A minibinder and its variants against a bacterial DNA methyltransferase

The target was a bacterial 6-O-methylguanine DNA methyltransferase, DNA binding domain protein.

Target sequence: MAVDIASFRKDVYSIVASIPRGRVLSYGQVAWLTGHPTHCRLVGSVLHGAAESDGLPCHRVVNSAGRTVPGWQEQRRLLEAEGITFRPNGCVDMKKWQWKLE

Starting binder sequence: DRVDMDEGELRRLEREVEEAAAEFEREMSKHSSPVARAEYAQGRRAHQIAVDALREYRRQKTRHSANMYLVLVQLFLSLVKETVKLYQ

A model of the two together, with the target as the first chain:
Amino acid sequence: MAVDIASFRKDVYSIVASIPRGRVLSYGQVAWLTGHPTHCRLVGSVLHGAAESDGLPCHRVVNSAGRTVPGWQEQRRLLEAEGITFRPNGCVDMKKWQWKLE
Amino acid sequence: DRVDMDEGELRRLEREVEEAAAEFEREMSKHSSPVARAEYAQGRRAHQIAVDALREYRRQKTRHSANMYLVLVQLFLSLVKETVKLYQ
Repeated sequence: MAVDIASFRKDVYSIVASIPRGRVLSYGQVAWLTGHPTHCRLVGSVLHGAAESDGLPCHRVVNSAGRTVPGWQEQRRLLEAEGITFRPNGCVDMKKWQWKLE
Repeated sequence: DRVDMDEGELRRLEREVEEAAAEFEREMSKHSSPVARAEYAQGRRAHQIAVDALREYRRQKTRHSANMYLVLVQLFLSLVKETVKLYQ
């Protein structure tokens, strides 16, 4: 069944708006929280359209390995300003900073 | 967790949301730095999202929609816990 894009976008925005400073979620986690765990690429597409206009902490969303968005140099600086540390390979230390939701 | 909450459980959750909001307000009102102001604004937004989600949960009976609304409430409660911990 096709996903209702307007509803999905609203849900993604609401989830991302709720990520606390000093924590990150992966695209897969956001997709899973919407109830659409197979749609992580659509999460990325939705957030790409939102970054400039809504004041959402989109910088707190990274891929499952902790990799930041290619070409978004500021993302790492924003995360580091929150105290988030990166591994030598350039990815967020997900073991430490991934938001564990129970 | 459970999406078929009885009225008593739902009222407890609503109280928990408002208690968390009050705790957040008390802690964050002590701080005026630009970082603290941004955290406060985010928490206010998350609180409104949770309040709206509880209102929609009461109006709807579909399990898909109900699960998402409860997720948003739990995210707000967790955000308050994380944020208050950082500022104490």

All structures and outcomes described here were predicted by computation, and none was measured in an experiment.

The first step checked Arg45Leu in silico, and it looked like a wash. Arg45, on the binder's second helix, had rested against target Ala17 and hydrogen-bonded to the backbone of target Asp54. Leucine kept only the Ala17 contact, which suggested that the hydrogen bond was dispensable.

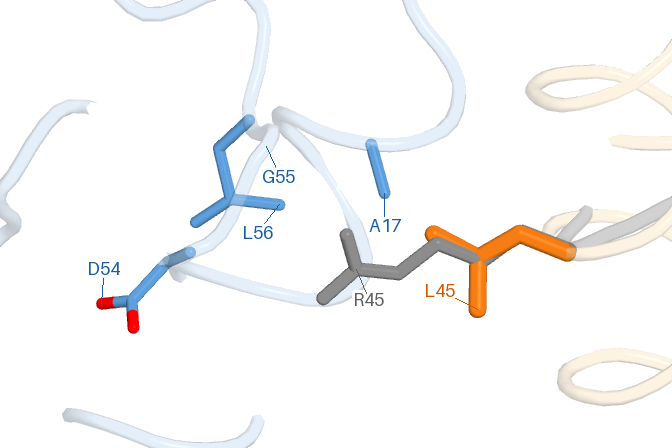
Arg45Leu near target Ala17 and Asp54, with the old side chain gray, the new one orange and target residues blue. Dashes in these pictures mark polar contacts in a single prediction; some don't hold up in repeat predictions, and the text doesn't count them.

Gln42Asn left the binder's predicted hold looser than that of the starting design. From the second helix, Gln42 had hydrogen-bonded to target Arg60 and to the backbone of target Ala17 and Ile19. Asparagine offered the same amide on a side chain one carbon shorter and apparently fell short, only grazing target Ala17, Pro57 and Arg60.

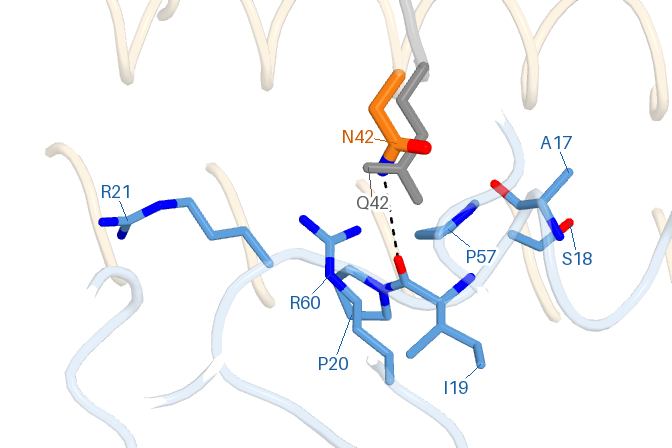
Gln42Asn near target Ala17, Ile19, Pro57 and Arg60.

The Leu75Tyr variant was predicted to bind far less strongly. Leu75, on the binder's third helix, had nestled among target Ile15, Ser18, Trp99 and Leu101, a largely nonpolar patch. The variant could not be placed reliably on the target, perhaps because the patch had no room for a rigid ring tipped with a hydroxyl.

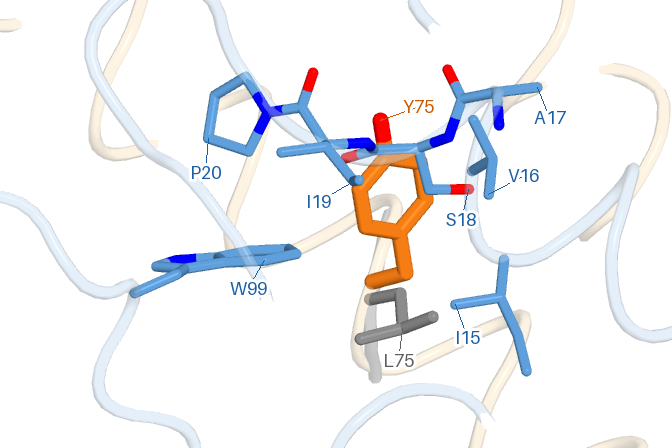
Leu75Tyr, laid onto the earlier design's pose, near target Ile15, Ser18 and Trp99.

Applied to the starting design, Leu79Ile strongly disfavored modelled binding. One turn beyond Leu75, the binder's Leu79 had lain against target Ser18 and Pro20, and with isoleucine no trustworthy complex emerged. Since the two side chains match in size, the likely difficulty was shape, as isoleucine branches closer to the backbone.

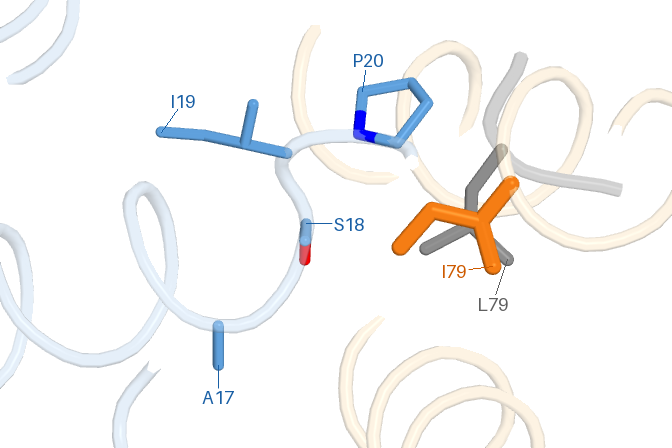
Leu79Ile near target Ser18 and Pro20.

Checked in silico, Glu39Ala looked like a large downgrade. Glu39, on the binder's second helix, had leaned on target Arg21 and formed a salt bridge with target Arg60. The variant's position on the target was uncertain, but alanine presumably lacked both the reach and the negative charge to complement these arginines.

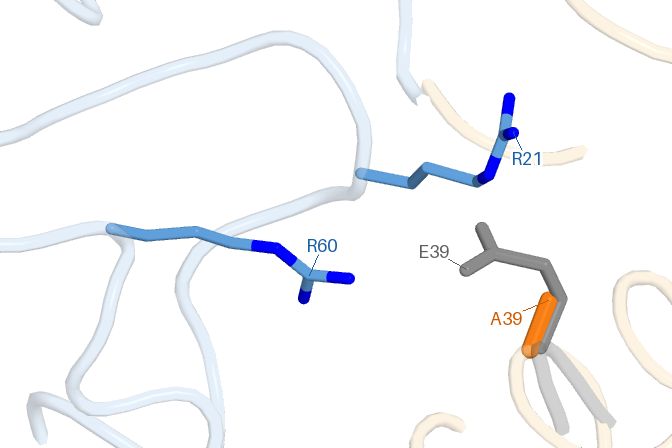
Glu39Ala near target Arg21 and Arg60.

Leu75Ser left the computed hold far looser. Serine hydrogen-bonded to the backbone of target Ser18 and still touched Ser18 and Trp99, but gave up target Ile15 and Leu101. The binder shifted: its Val71 reached target Trp99, its Val35 and Glu39 stopped packing against target Arg21, and its Gln42 lost the bond to target Ile19. A new hydrogen bond seemed a poor exchange for leucine's nonpolar bulk.

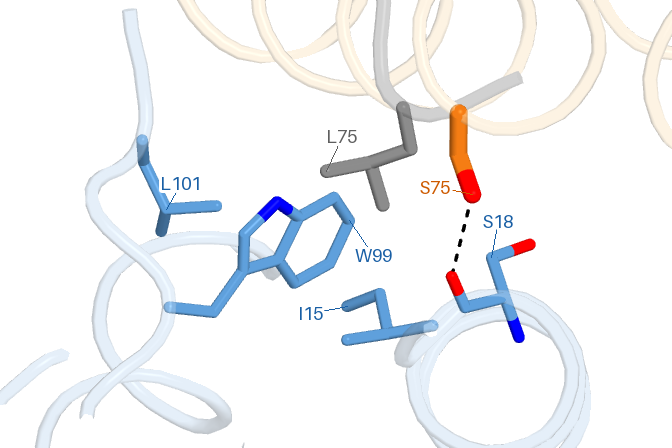
Leu75Ser near target Ile15, Ser18, Trp99 and Leu101.

The Glu39Leu variant was expected to bind much less strongly, and it yielded no dependable binding geometry. Leucine had more bulk than alanine to offer target Arg21, but still could not pair with target Arg60. The two results together pointed to the missing carboxylate as the problem.

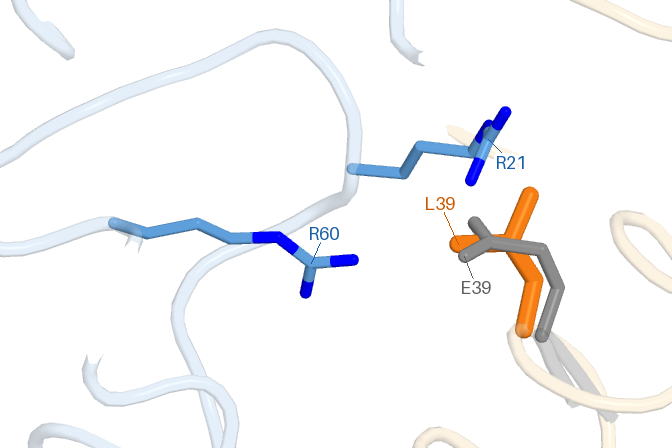
Glu39Leu, laid onto the earlier design's pose, near target Arg21 and Arg60.

Applied together, Val35Leu, Gln42Asn and Leu75Tyr heavily disfavored predicted binding, leaving the binder without a convincing placement. Its Val35, on the second helix, had touched target Arg21. The other two changes had each been harmful alone, so this step could not show how leucine suited position 35.

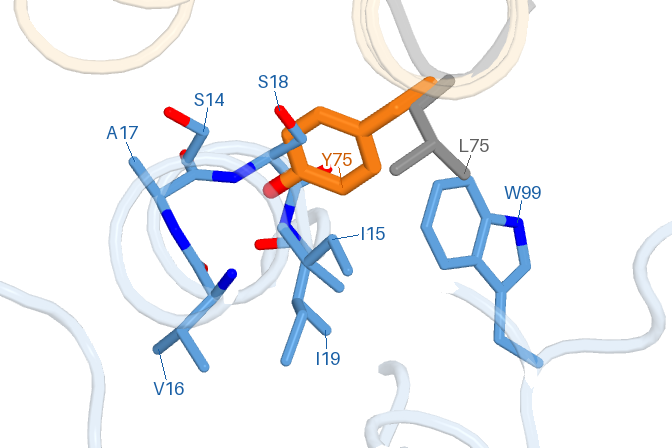
Leu75Tyr in the triple variant, laid onto the earlier design's pose, near target Ile15, Ser18 and Trp99.

In silico, Met68Tyr looked like an even trade. Met68, on the binder's third helix, had lain across target Asp11, Ile15 and Thr34. Tyrosine kept the Asp11 and Thr34 contacts and lost Ile15, while adding a hydrogen bond to the Asp11 backbone that may have compensated. The starting design remained the best design so far.

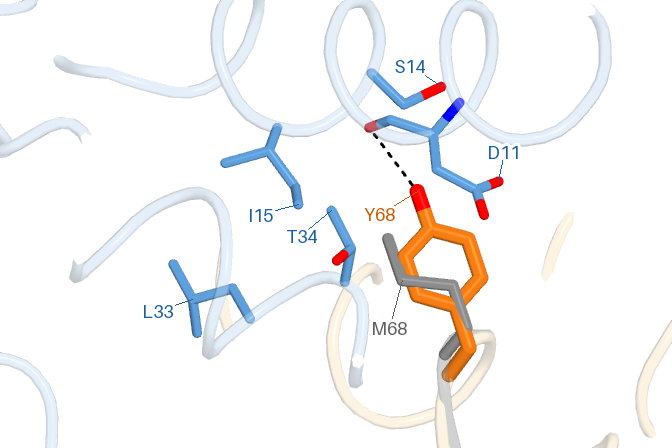
Met68Tyr near target Asp11, Ile15 and Thr34.

Val71Leu, Leu72Pro and Thr83Asp together left the predicted hold much looser. All lay on the binder's third helix, where Val71 had met target Leu33, Leu72 had met target Ser14, and Thr83 had just brushed target Pro20. No reliable complex was obtained. Proline, which interrupts the backbone hydrogen bonds of a helix, was a plausible culprit, although none of these changes was tested alone.

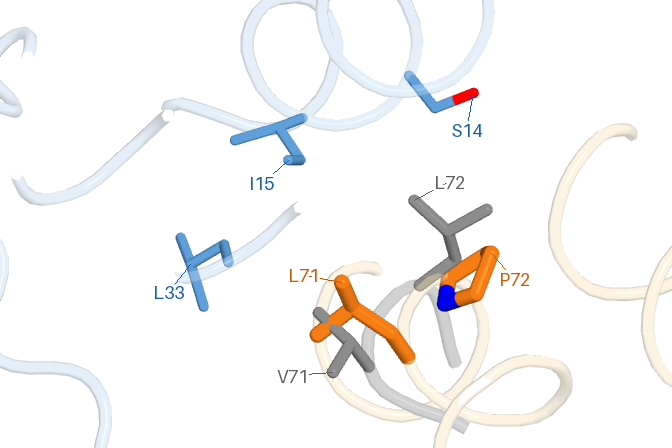
Val71Leu and Leu72Pro near target Ser14, Ile15 and Leu33.

The Leu79Phe variant was predicted to bind more strongly, and it became the best design so far. Where leucine had touched target Ser18 and Pro20, phenylalanine rested on Pro20 alone, and the binder's neighboring Ser78 gained a hydrogen bond to target Trp99. Aromatic rings often pack well against proline, so the gain may have come from that pairing, the new bond or both.

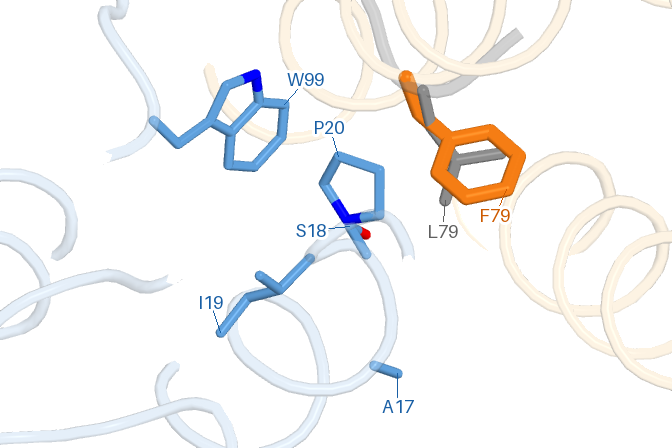
Leu79Phe near target Ser18, Pro20 and Trp99.

Applied to the design carrying Phe79, Glu39Asp favored computed binding and was also carried forward. In that background, the glutamate had merely lain against target Arg21, whereas aspartate formed a salt bridge with it. The same arginine gained packing from the binder's Leu86 and a hydrogen bond from its Tyr87. The shorter acid apparently kept the necessary charge and placed it better.

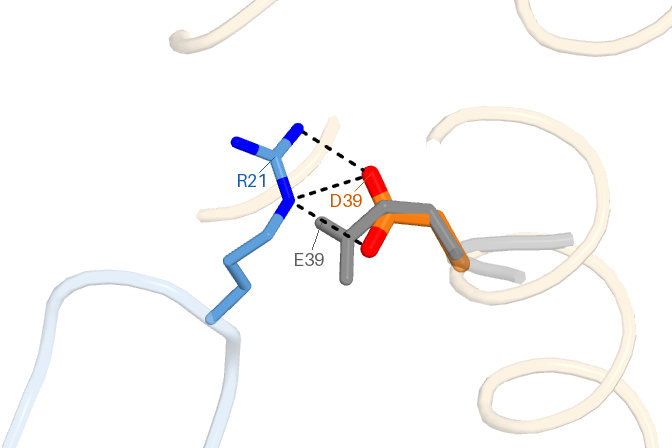
Glu39Asp beside target Arg21.

Checked computationally, Ala20Thr looked like a wash and was not kept. The position lay on the binder's first helix, where neither alanine nor threonine made lasting contact with the target.

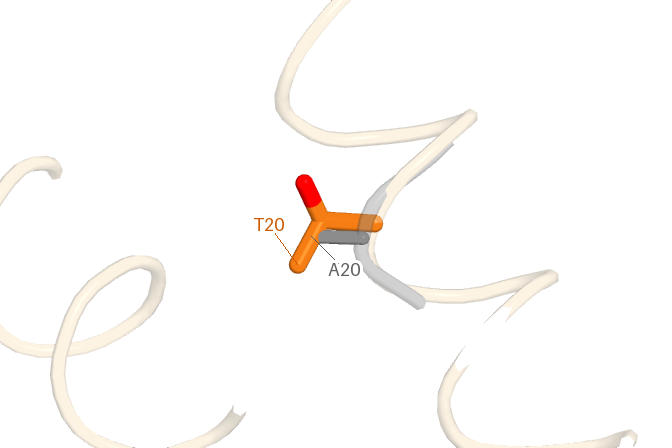
Ala20Thr, with no target residue close enough to be drawn.

Ala46Lys, Phe79Ile and Glu82Lys left the modelled hold far looser than that of the best design so far, with no credible arrangement of the complex. The binder's Ala46 had skimmed target Ser18, and its Phe79 had covered target Pro20. Its Glu82 had touched target Pro20, Arg23 and Trp99 and formed a salt bridge with Arg23, which a lysine would tend to repel. Isoleucine at 79 had already been damaging alone, however, so the loss could not be assigned to the charge reversal.

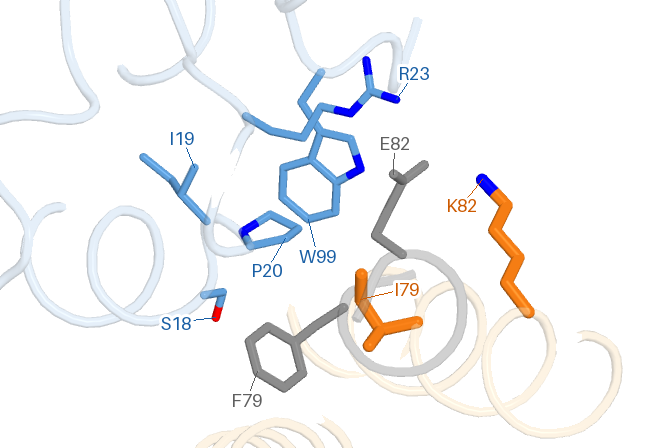
Phe79Ile and Glu82Lys near target Pro20, Arg23 and Trp99.

The Leu75Asp variant was computed to bind far less strongly and could not be positioned with any certainty. Leucine had fitted against target Ile15, Ser18, Trp99 and Leu101, where burying a charge would probably be costly. Like tyrosine and serine before it, aspartate suggested that this patch needed a nonpolar side chain of about leucine's size.

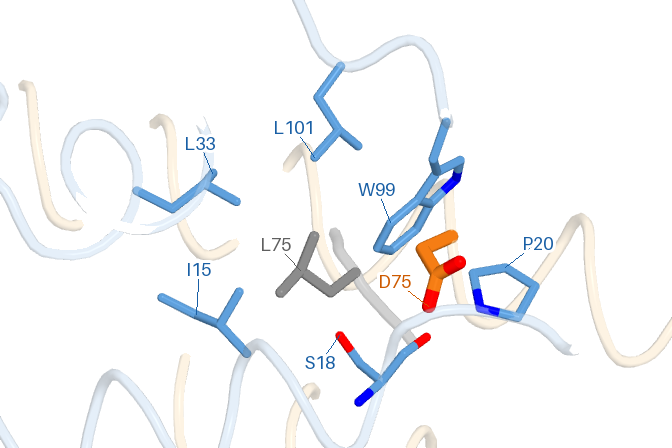
Leu75Asp near target Ile15, Ser18, Trp99 and Leu101.

Applied to the best design so far, Gln42Phe strongly disfavored predicted binding. The ring lay against target Ser18, Ile19 and Pro20 in place of glutamine's hydrogen bonds. Although the binder's Glu82 gained a hydrogen bond to target Trp99, its Val35 lost target Arg21, and its Arg45 lost target Ala17 and Asp54. The bulky ring seemed to disturb the fit along the second helix.

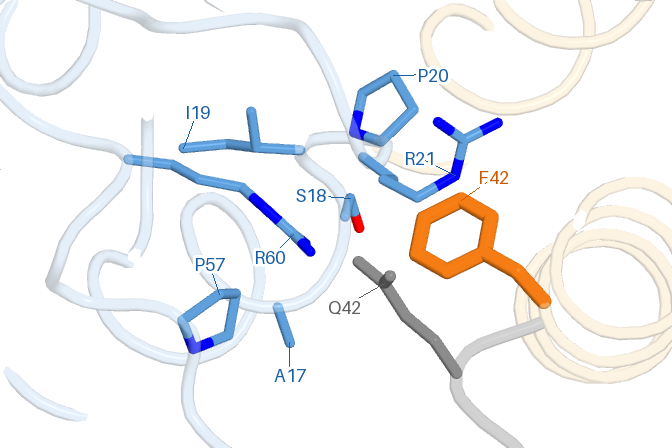
Gln42Phe near target Ala17, Ser18, Ile19, Pro20 and Arg60.

Checked together in silico, Asp39Ile, Arg45Ile and His64Met looked like a severe downgrade. The binder's Ile39 touched target Arg21 without a salt bridge, and its Ile45 scarcely reached target Ala17 and made no bond to target Asp54. Its Met64 lost histidine's faint contact with target Thr34, Gly35 and His36. The binder's Ser78 also lost its bond to target Trp99, and its Leu86 and Tyr87 parted from target Arg21. Harm from removing the acid would fit earlier steps, but its share was not isolated.

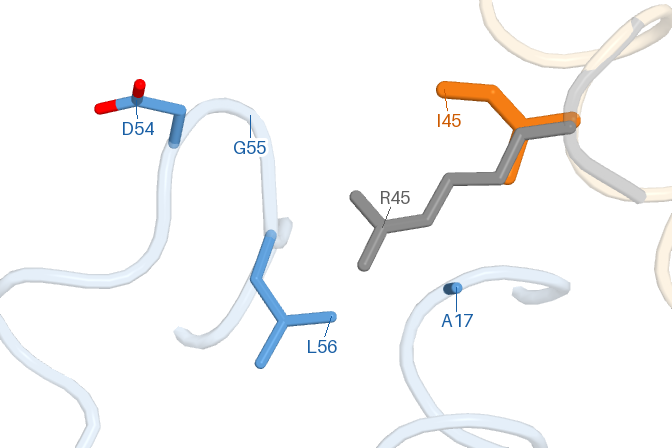
Arg45Ile near target Ala17 and Asp54.

Val35Thr, Gln60Ser and Val84Leu together left the predicted hold tighter, and all were carried forward. The binder's Thr35 rested on target Arg21 as valine had, while its positions 60 and 84 made no persistent target contact before or after. Its His64 gained a hydrogen bond to target Asp11, but its Glu82 lost packing against target Arg23, and its Leu86 against target Arg21. These contacts did not clearly explain the gain, and no single change could be credited.

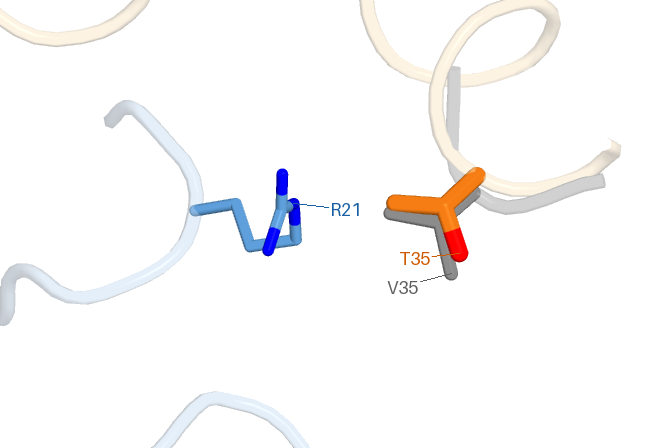
Val35Thr beside target Arg21.

The Gln42Leu variant was expected to bind about as strongly as the best design so far, and it was not kept. Leucine exchanged glutamine's hydrogen bonds for packing against target Ala17 and Pro57, while the binder's Phe79 reached target Ile19 and its Leu86 regained target Arg21. Given the results with asparagine and phenylalanine, size and reach appeared to matter more here than hydrogen bonding itself.

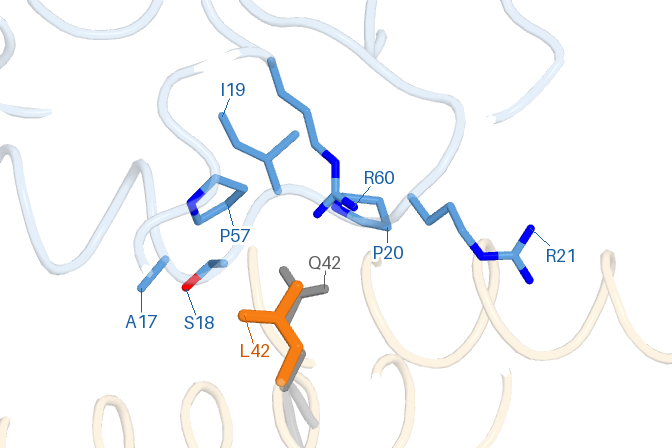
Gln42Leu near target Ala17, Ile19, Pro57 and Arg60.

The best design overall carried Val35Thr, Glu39Asp, Gln60Ser, Leu79Phe and Val84Leu. It was predicted to bind far better than the starting design, with a confidently modelled interface.

Final binder sequence: DRVDMDEGELRRLEREVEEAAAEFEREMSKHSSPTARADYAQGRRAHQIAVDALREYRRSKTRHSANMYLVLVQLFLSFVKETLKLYQ

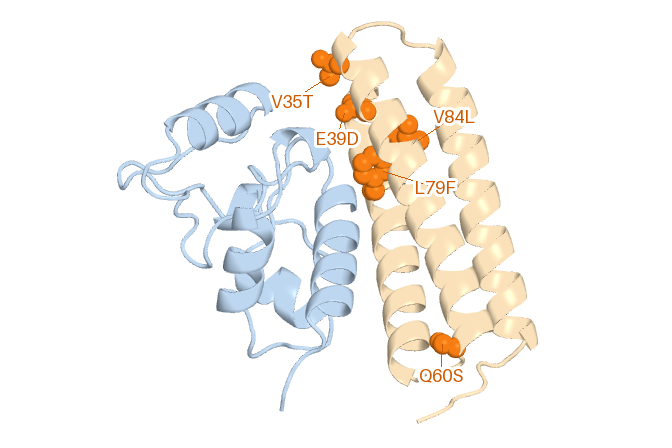
The whole final complex, with the target pale blue, the binder pale orange and side chains that differ from the start as orange spheres.

Taken together, the predictions favored a binder that met this target with its second and third helices, combining closely fitted nonpolar side chains with acids facing the target's arginines. They favored leucine at binder position 75 against target Ile15, Trp99 and Leu101, and phenylalanine at 79 against target Pro20. Binder position 39 called for an acid, preferably aspartate paired with target Arg21, and position 42 for a side chain of intermediate size, either glutamine or leucine. The binder's Val71, Leu72 and Ser78, and the salt bridge from its Glu82 to target Arg23, also belonged to the favored interface, though none was tested singly. Binder positions 45 and 68 allowed some latitude, accepting leucine and tyrosine respectively.

The predictions argued against tyrosine, serine or aspartate at binder position 75, isoleucine at 79, a nonpolar residue at 39, and asparagine or phenylalanine at 42. On the weaker evidence of combined changes, they also discouraged proline at 72 and a positive charge at 82.